Scientist: How does a nanobody grip a site where exposed hydrophobic side chains sit among charged ones? The target is the mannitol-specific phosphotransferase enzyme IIA component from Bacillota.

The target sequence is MSEILKKENIYLNCELEDKEAVIRRIGEIFVKDGYATDQYTRAMLEKEKVFNTAIGSSLAIPHGIESMKDQVLQSGIVVMTFPQGLPWGEQEIVKLVVGIAARGDEHIDILSNIATHCASEEETEKIIRSSRDEIYEFFAGV

The starting nanobody is EVQLVESGGGVVQPGGSLRLSCVASRIDYILLTIAWYRQTPGNQRDWLATILLGGRTDYADSVKGRFTVSRDNAKNTVYLQMNSLRPEDTALYYCRDEMLEYWGQGTLVTVSS

In silico complex, binder last:
């Protein structure tokens, strides 16, 4: 049974100051834990150039551009919280960032779970105030 | 694989209205960030409007004030309401999920007198 979220990959109250720094950090974690190759950071940065991955409700879901999905080795996510807000492009402020390394049906499953649990500002705020164990249960309990 | 499916296209007179719909081919796929595009023969697809899962919208200047994008999350459906249609709005209209990069097949809108 592959584990898509490890508790050590839930980072609370992060201090990173911009979108690119966050994406590069997530890419490093994906490489360290064997979810993706060292090219996946570029895949995520290229996706952000094409389309901003903020999806509303103060949530961003950085992931790689589909043309580079072969850089995903196995599915995994990284969760970071920014209770004070983090600019995500020119128009969005986010408080929850879920980095995704996935493809195919696993990608759909991960995104559907996120959409179910983070469909409103209120639900995102609940997650931001939660403990690491509670956040783990929100995303791993699917 | 998921495909998006557009519907609601047809023939309408100038000044008329149409409402397009966008759904996913798979019931278990929740529409995320959906954009509408249109394409005329010999041209690239032009972005028209985007709606996020949380409901925020953006519009191209060319359609602002005439087109409205909306969503009904209980029905997992995104709509494009097109009002005050003009002959230059004649095109093939597509929806796209910008997160997973899924396209629809397109629905034809013809505005002619």
């Amino acid at each position: 049974m592959s584990e898509i979220l490890k508790k050590e990959n839930i980072y609370l109250n992060c201090e990173l100051e911009d979108k690119e720094a966050v994406i590069r950090r997530i890419g490093e974690i994906f490489v360290k834990d064997g979810y993706a190759t060292d090219q996946y950071t570029r895949a995520m940065l290229e996706k952000e150039k094409v389309f901003n991955t903020a999806i509303g409700s103060s949530l961003a879901i950085p992931h790689g551009i589909e043309s580079m999905k072969d850089q995903v080795l196995q599915s995994g996510i990284v969760v970071m919280t920014f209770p004070q807000g983090l600019p995500w492009g020119e128009q969005e402020i986010v408080k929850l960032v879920v980095g995704i390394a996935a493809r195919g049906d696993e990608h759909i499953d991960i995104l559907s779970n996120i959409a179910t649990h983070c469909a409103s500002e209120e639900e995102t705020e609940k997650i931001i105030r939660s403990s690491r164990d509670e956040i783990y249960e929100f995303f791993a309990g699917v | 694989e998921v495909q998006l499916v557009e519907s609601g296209g047809g023939v309408v007179q100038p000044g008329g209205s149409l409402r397009l719909s966008c759904v996913a081919s798979r019931i278990d796929y929740i529409l995320l960030t959906i954009a509408w595009y249109r394409q005329t023969p010999g041209n690239q697809r032009d972005w028209l409007a985007t709606i996020l899962l949380g409901g925020r919208t953006d519009y191209a200047d060319s359609v602002k004030g005439r087109f409205t994008v909306s969503r009904d999350n209980a029905k997992n459906t995104v709509y494009l309401q097109m009002n005050s249609l003009r002959p230059e709005d004649t095109a093939l209209y597509y929806c796209r999920d910008e997160m997973l990069e899924y396209w629809g097949q397109g629905t034809l809108v013809t505005v002619s007198s």

Colleague: It has to cover the greasy surface without stranding a charge away from water. The structures and binding effects here, however believable, are computed and not measured. Numbering runs sequentially along each chain, with no antibody scheme.

Scientist: Take the nanobody mutation L100K, in CDR3. What does the leucine touch, and how does lysine fare?

Colleague: L100 rests against the target's H107 and L111. With lysine, predicted binding is weaker. K100 keeps those neighbors and forms a salt bridge with target E66, but that probably does not repay putting a charge in a partly hydrophobic spot. The start remains the working design.

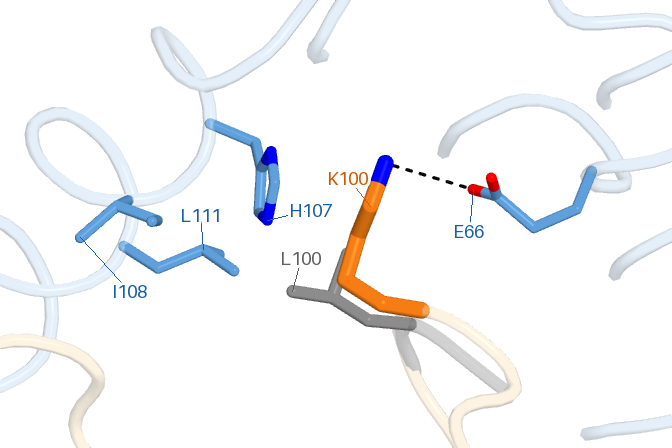
L100K is shown with target E66, H107, I108 and L111, with the old side chain gray, the new one orange and target residues blue. In every panel, a dashed line is a polar contact in that particular model; the text counts only contacts that most of the models share.

Scientist: What about R26H together with E101H?

Colleague: R26 in CDR1 pairs with target D105 and touches I108, while E101 in CDR3 pairs with target K47 and hydrogen-bonds to the E66 backbone. Computed binding goes down sharply, and no reliable pose emerges. Mostly neutral histidines would be poor substitutes in those salt bridges, though neither mutation can be blamed alone.

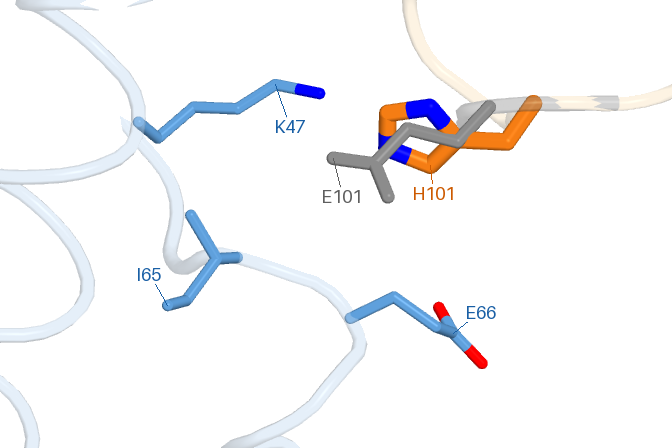
E101H is shown near target K47, I65 and E66.

Scientist: And T33I, in CDR1?

Colleague: The threonine lies against target F51. Predicted binding is weaker for this design. Isoleucine reaches target I55 as well, but the binder's G54 and M99 lose backbone hydrogen bonds, so the extra bulk may unsettle its neighbors.

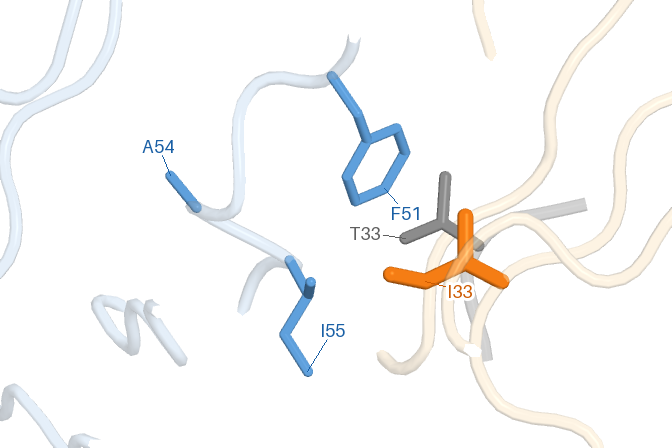
T33I is shown beside target F51, A54 and I55.

Scientist: What does L53F do in CDR2?

Colleague: L53 touches target A115, and its backbone hydrogen-bonds to that of target I55. Computed binding goes up, making this the working design. Phenylalanine preserves the bond and contacts I55, A115 and A119. The small alanines plausibly leave room for a flat ring to cover more hydrophobic surface.

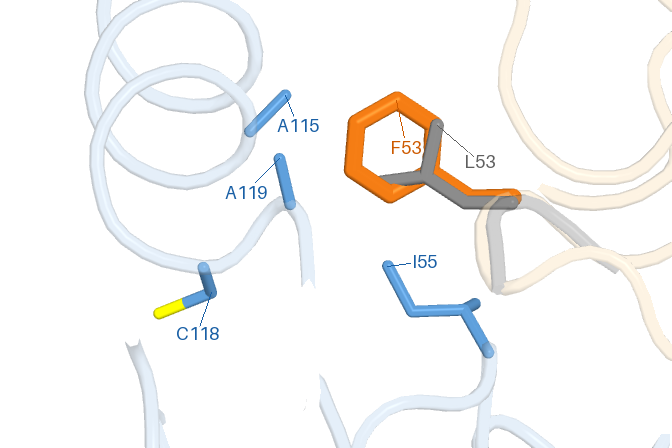
L53F is shown among target I55, A115, C118 and A119.

Scientist: Suppose T33K and G54S are added to that.

Colleague: T33 leans on target F51, and G54 in CDR2 shares a backbone hydrogen bond with target I55. The pair gives stronger predicted binding, and both are carried forward. K33 hydrogen-bonds to the target backbone at F51 and N52, while S54 retains the I55 bond and touches G56. Lysine may offer a polar reach that threonine and isoleucine lack, but the credit cannot be divided.

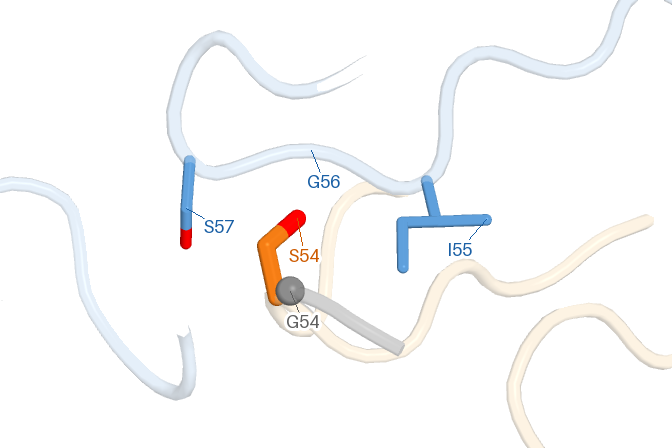
G54S is shown next to target I55, G56 and S57.

Scientist: How does L100H compare?

Colleague: The leucine is still against target H107 and L111. Here computed binding goes down a long way. Histidine contacts E66 and H107 but lets go of L111. As with lysine, a polar group seems a poor replacement for leucine's hydrocarbon.

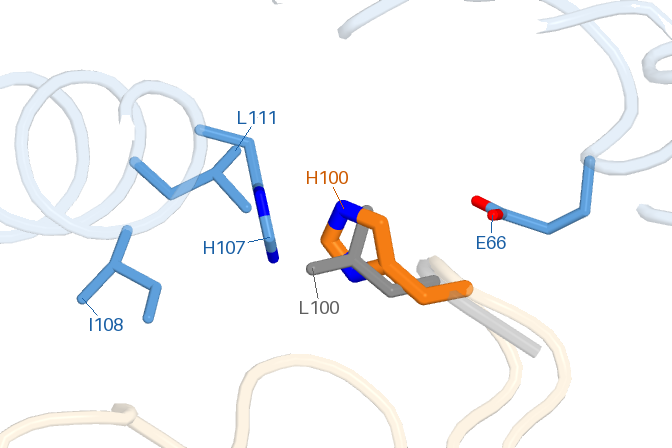
L100H is shown with target E66, H107, I108 and L111.

Scientist: What happens next door, with M99D?

Colleague: M99 nestles among target I55, I61 and H63, with hydrogen bonds involving the backbone to K47 and H63. Predicted binding is far weaker, and the complex has no dependable pose. Aspartate is short and charged, so it would probably leave this hydrophobic recess unfilled while paying to shed its water.

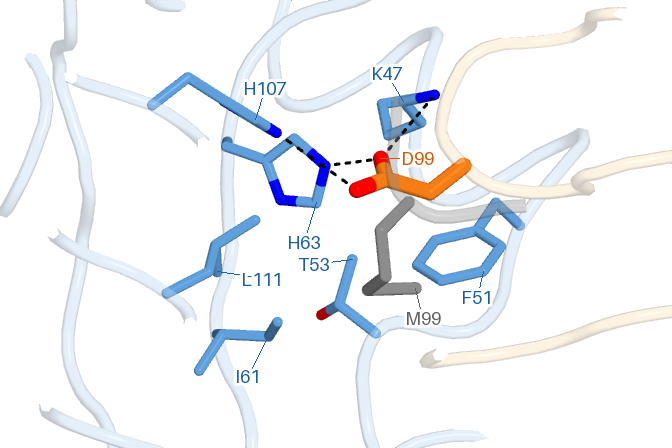
M99D is shown amid target K47, F51, T53, I61, H63, H107 and L111.

Scientist: Then consider L52Y, in CDR2.

Colleague: L52 sits against target I55. With tyrosine, computed binding goes down steeply. The ring touches A54 and I55, but the binder's S54 loses its backbone bond to I55 and M99 comes away from target H63. A broad, rigid side chain may push the loop out of place.

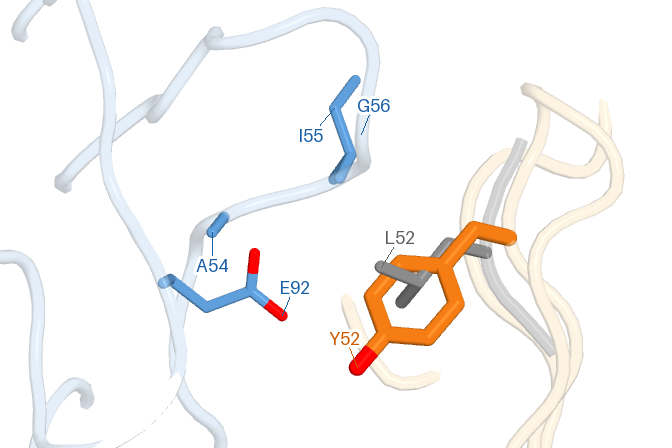
L52Y is shown near target A54, I55, G56 and E92.

Scientist: And R56W, in the same loop?

Colleague: R56 forms a salt bridge with target E92 and a hydrogen bond to the Q91 backbone. Predicted binding comes out weaker. Tryptophan finds no lasting contact, and the binder's S54 again loses its backbone bond. This acidic edge appears to suit a positive side chain better than an aromatic one.

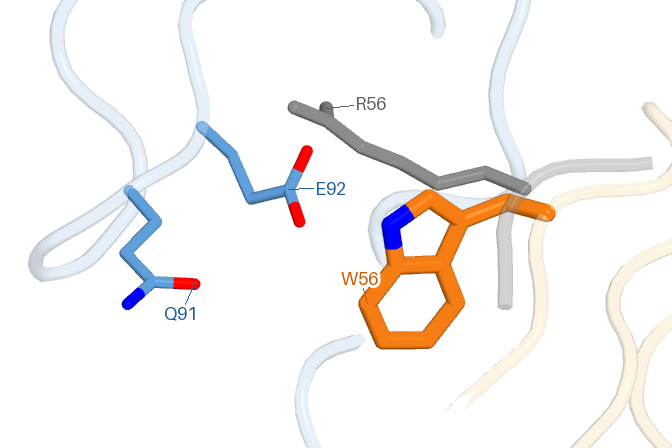
R56W is shown beside target Q91 and E92.

Scientist: What does Y29I do in CDR1?

Colleague: The tyrosine lies on target I108. Computed binding goes down heavily, with no trustworthy pose to inspect. That contact alone does not explain so large an effect, although the ring might also support the shape of its own loop.

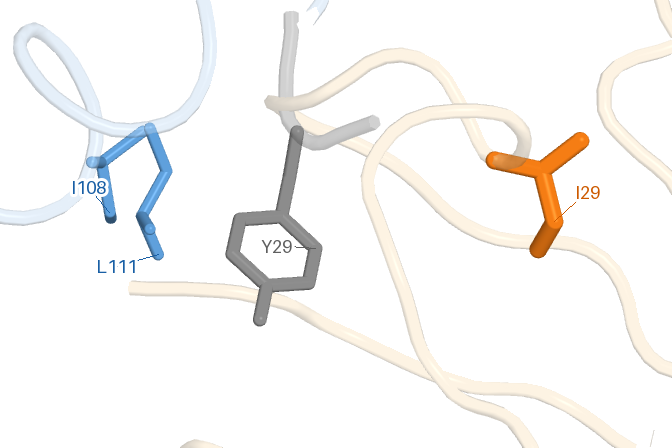
Y29I is overlaid on the working design's pose, near target I108 and L111.

Scientist: How about L100P?

Colleague: This replaces the leucine that touches target H107 and L111. Predicted binding is much weaker, and the docking is uncertain. Proline has less reach and restricts the backbone, so it could distort CDR3. Like lysine and histidine, it lacks leucine's branched hydrocarbon tip.

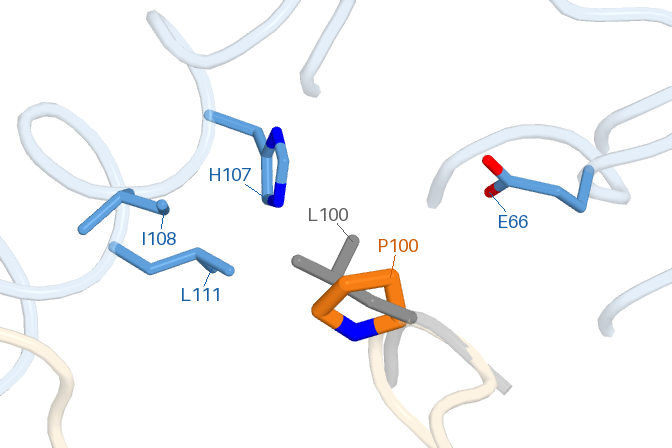
L100P is shown with target E66, H107, I108 and L111.

Scientist: What if D28H is combined with F53W?

Colleague: D28 in CDR1 sits near a like charge, target D109. F53 covers target A115 and A119 and bonds to the I55 backbone. Together the mutations send computed binding far down, leaving no convincing pose. Tryptophan may be too large, or histidine may disturb CDR1, so whether relieving the repulsion helps stays unknown.

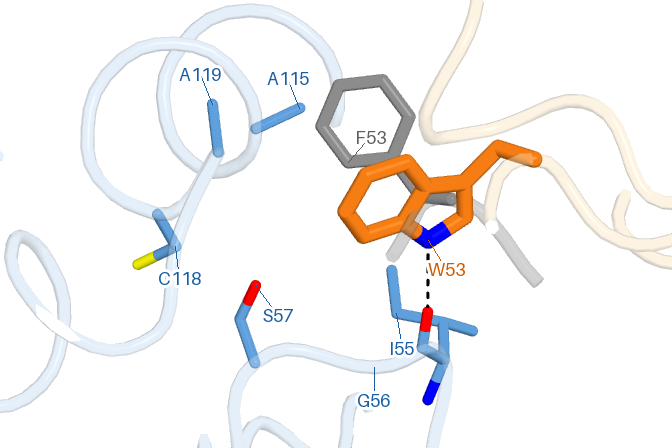
F53W is shown among target I55, G56, S57, A115, C118 and A119.

Scientist: And R26W with F53N?

Colleague: R26 holds the salt bridge to target D105, and F53 lies over the target's A115 and A119. For this design, predicted binding is much weaker. W26 has no stable partner, and N53 only grazes I55, A115, C118 and A119. Losing the charge pair, the hydrophobic cover or both could account for it.

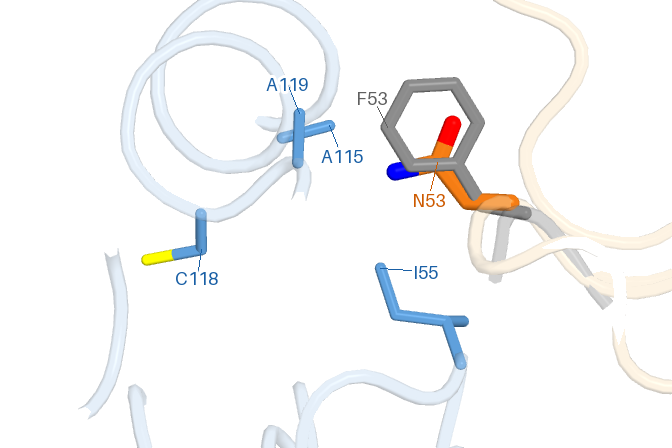
F53N is shown near target I55, A115, C118 and A119.

Scientist: What comes of I30R plus K33T, both in CDR1?

Colleague: I30 contacts target S112 and A115, while K33 hydrogen-bonds to the target backbone at F51 and N52. Computed binding goes down. Arginine keeps only S112, and the restored threonine just brushes F51 and I55. That fits a useful role for K33, but the lost A115 contact could matter as much.

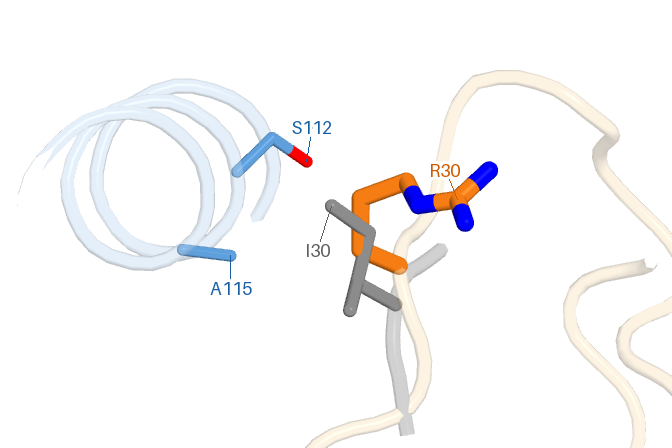
I30R is shown beside target S112 and A115.

Scientist: What does L52R do?

Colleague: The leucine's contact is with target I55. Predicted binding is stronger, and this becomes the working design. Arginine still lies along I55 and forms salt bridges with target E90 and E92. The binder's K33 now pairs with E90 too, giving up its bond to F51. Unlike tyrosine, a slender, flexible chain can apparently preserve the packing while delivering a charge to the acidic patch.

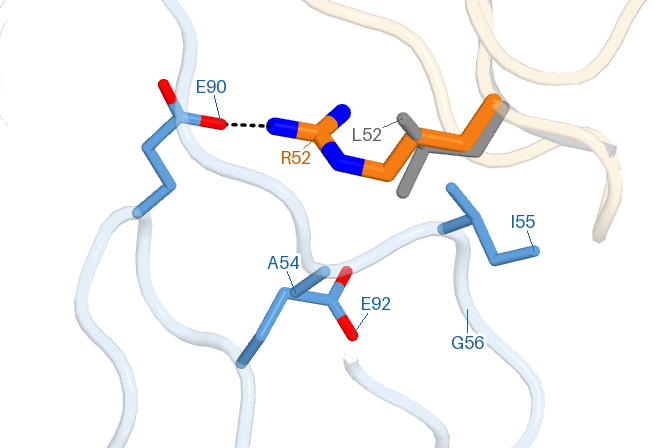
L52R is shown with target A54, I55, G56, E90 and E92.

Scientist: On that background, how do R26H and E101I fare?

Colleague: R26 pairs with target D105. E101 pairs with target K47, touches F51 and E66, and bonds to the E66 backbone. Computed binding goes down drastically, and no pose is credible. The same salt bridges are at stake as with R26H and E101H, but since both designs include R26H, the importance of E101 alone is unsettled.

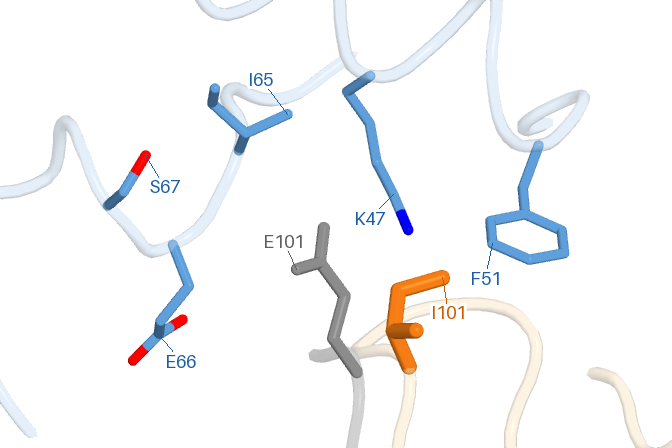
E101I is shown near target K47, F51, I65, E66 and S67.

Scientist: What about S54P?

Colleague: S54 touches target G56 and makes a backbone hydrogen bond with I55. Proline leaves predicted binding far weaker. It merely skims I55, G56, S57 and A119, and the binder's F53 stops packing against I55. Glycine and serine both have a backbone NH to donate, whereas proline has none, which likely explains the missing bond.

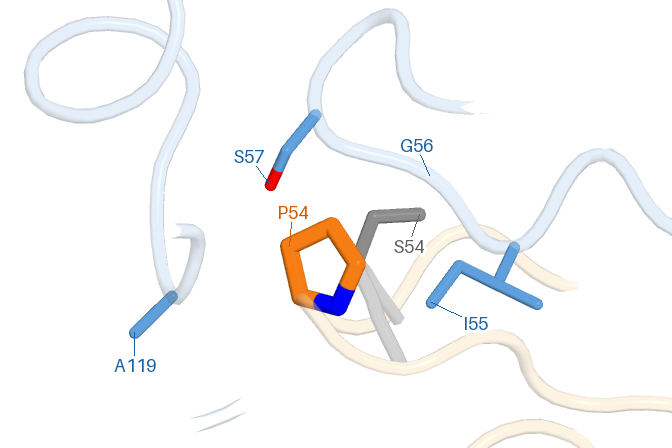
S54P is shown next to target I55, G56, S57 and A119.

Scientist: And R52G together with F53Q?

Colleague: R52 rests on target I55 and pairs with E90 and E92, while F53 covers target I55, A115 and A119. Computed binding goes down by a wide margin. Glycine hardly reaches I55 and cannot form salt bridges. Glutamine keeps the I55 backbone bond and adds one to A115, but loses A119. That polar gain seems too small to offset the combined losses.

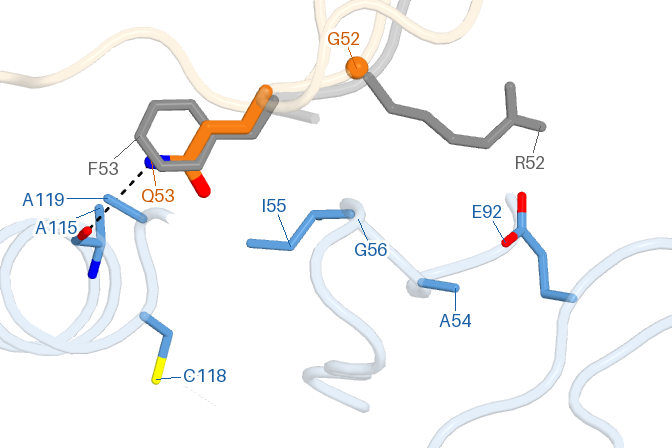
F53Q and R52G are shown with target A54, I55, G56, E92, A115, C118 and A119.

Scientist: Which design stands best overall?

Colleague: The one carrying T33K, L52R, L53F and G54S. Its predicted binding is far stronger than the start's, and its interface is modelled with confidence.

Its sequence is EVQLVESGGGVVQPGGSLRLSCVASRIDYILLKIAWYRQTPGNQRDWLATIRFSGRTDYADSVKGRFTVSRDNAKNTVYLQMNSLRPEDTALYYCRDEMLEYWGQGTLVTVSS

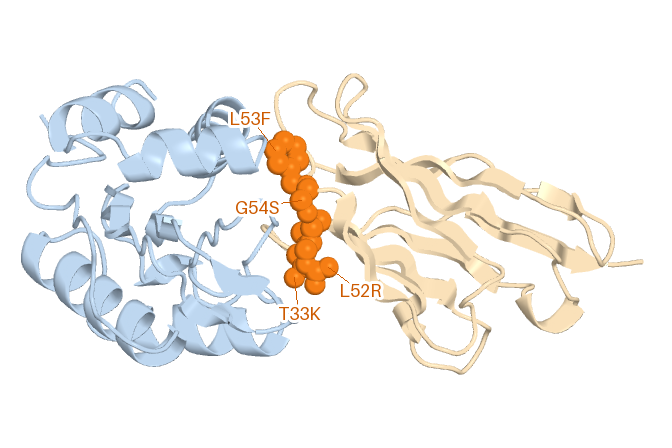
The whole final complex is shown with the target pale blue, the binder pale orange and side chains that differ from the start as orange spheres.

Scientist: So what does this target want from a binder?

Colleague: The predictions favor a hydrophobic center with matched charges around it. On the binder, that means methionine at 99 against target I55, I61 and H63, leucine at 100 against H107 and L111, tyrosine at 29 on I108, and phenylalanine at 53 over A115 and A119. Positions 53 and 54 should keep their backbone bonds to target I55.

At the rim, they favor long, positive side chains facing target E90 and E92, namely the binder's R52 and R56 and probably K33. The binder's R26 and E101, opposite target D105 and K47, look worth keeping, though they are only ever changed alongside another mutation. The predictions argue against charged or polar replacements at 99 and 100, proline at 54 or 100, isoleucine at 29 or 33, and large rings at 52 or 56. An added contact seems to help only when the surrounding packing and backbone bonds largely survive.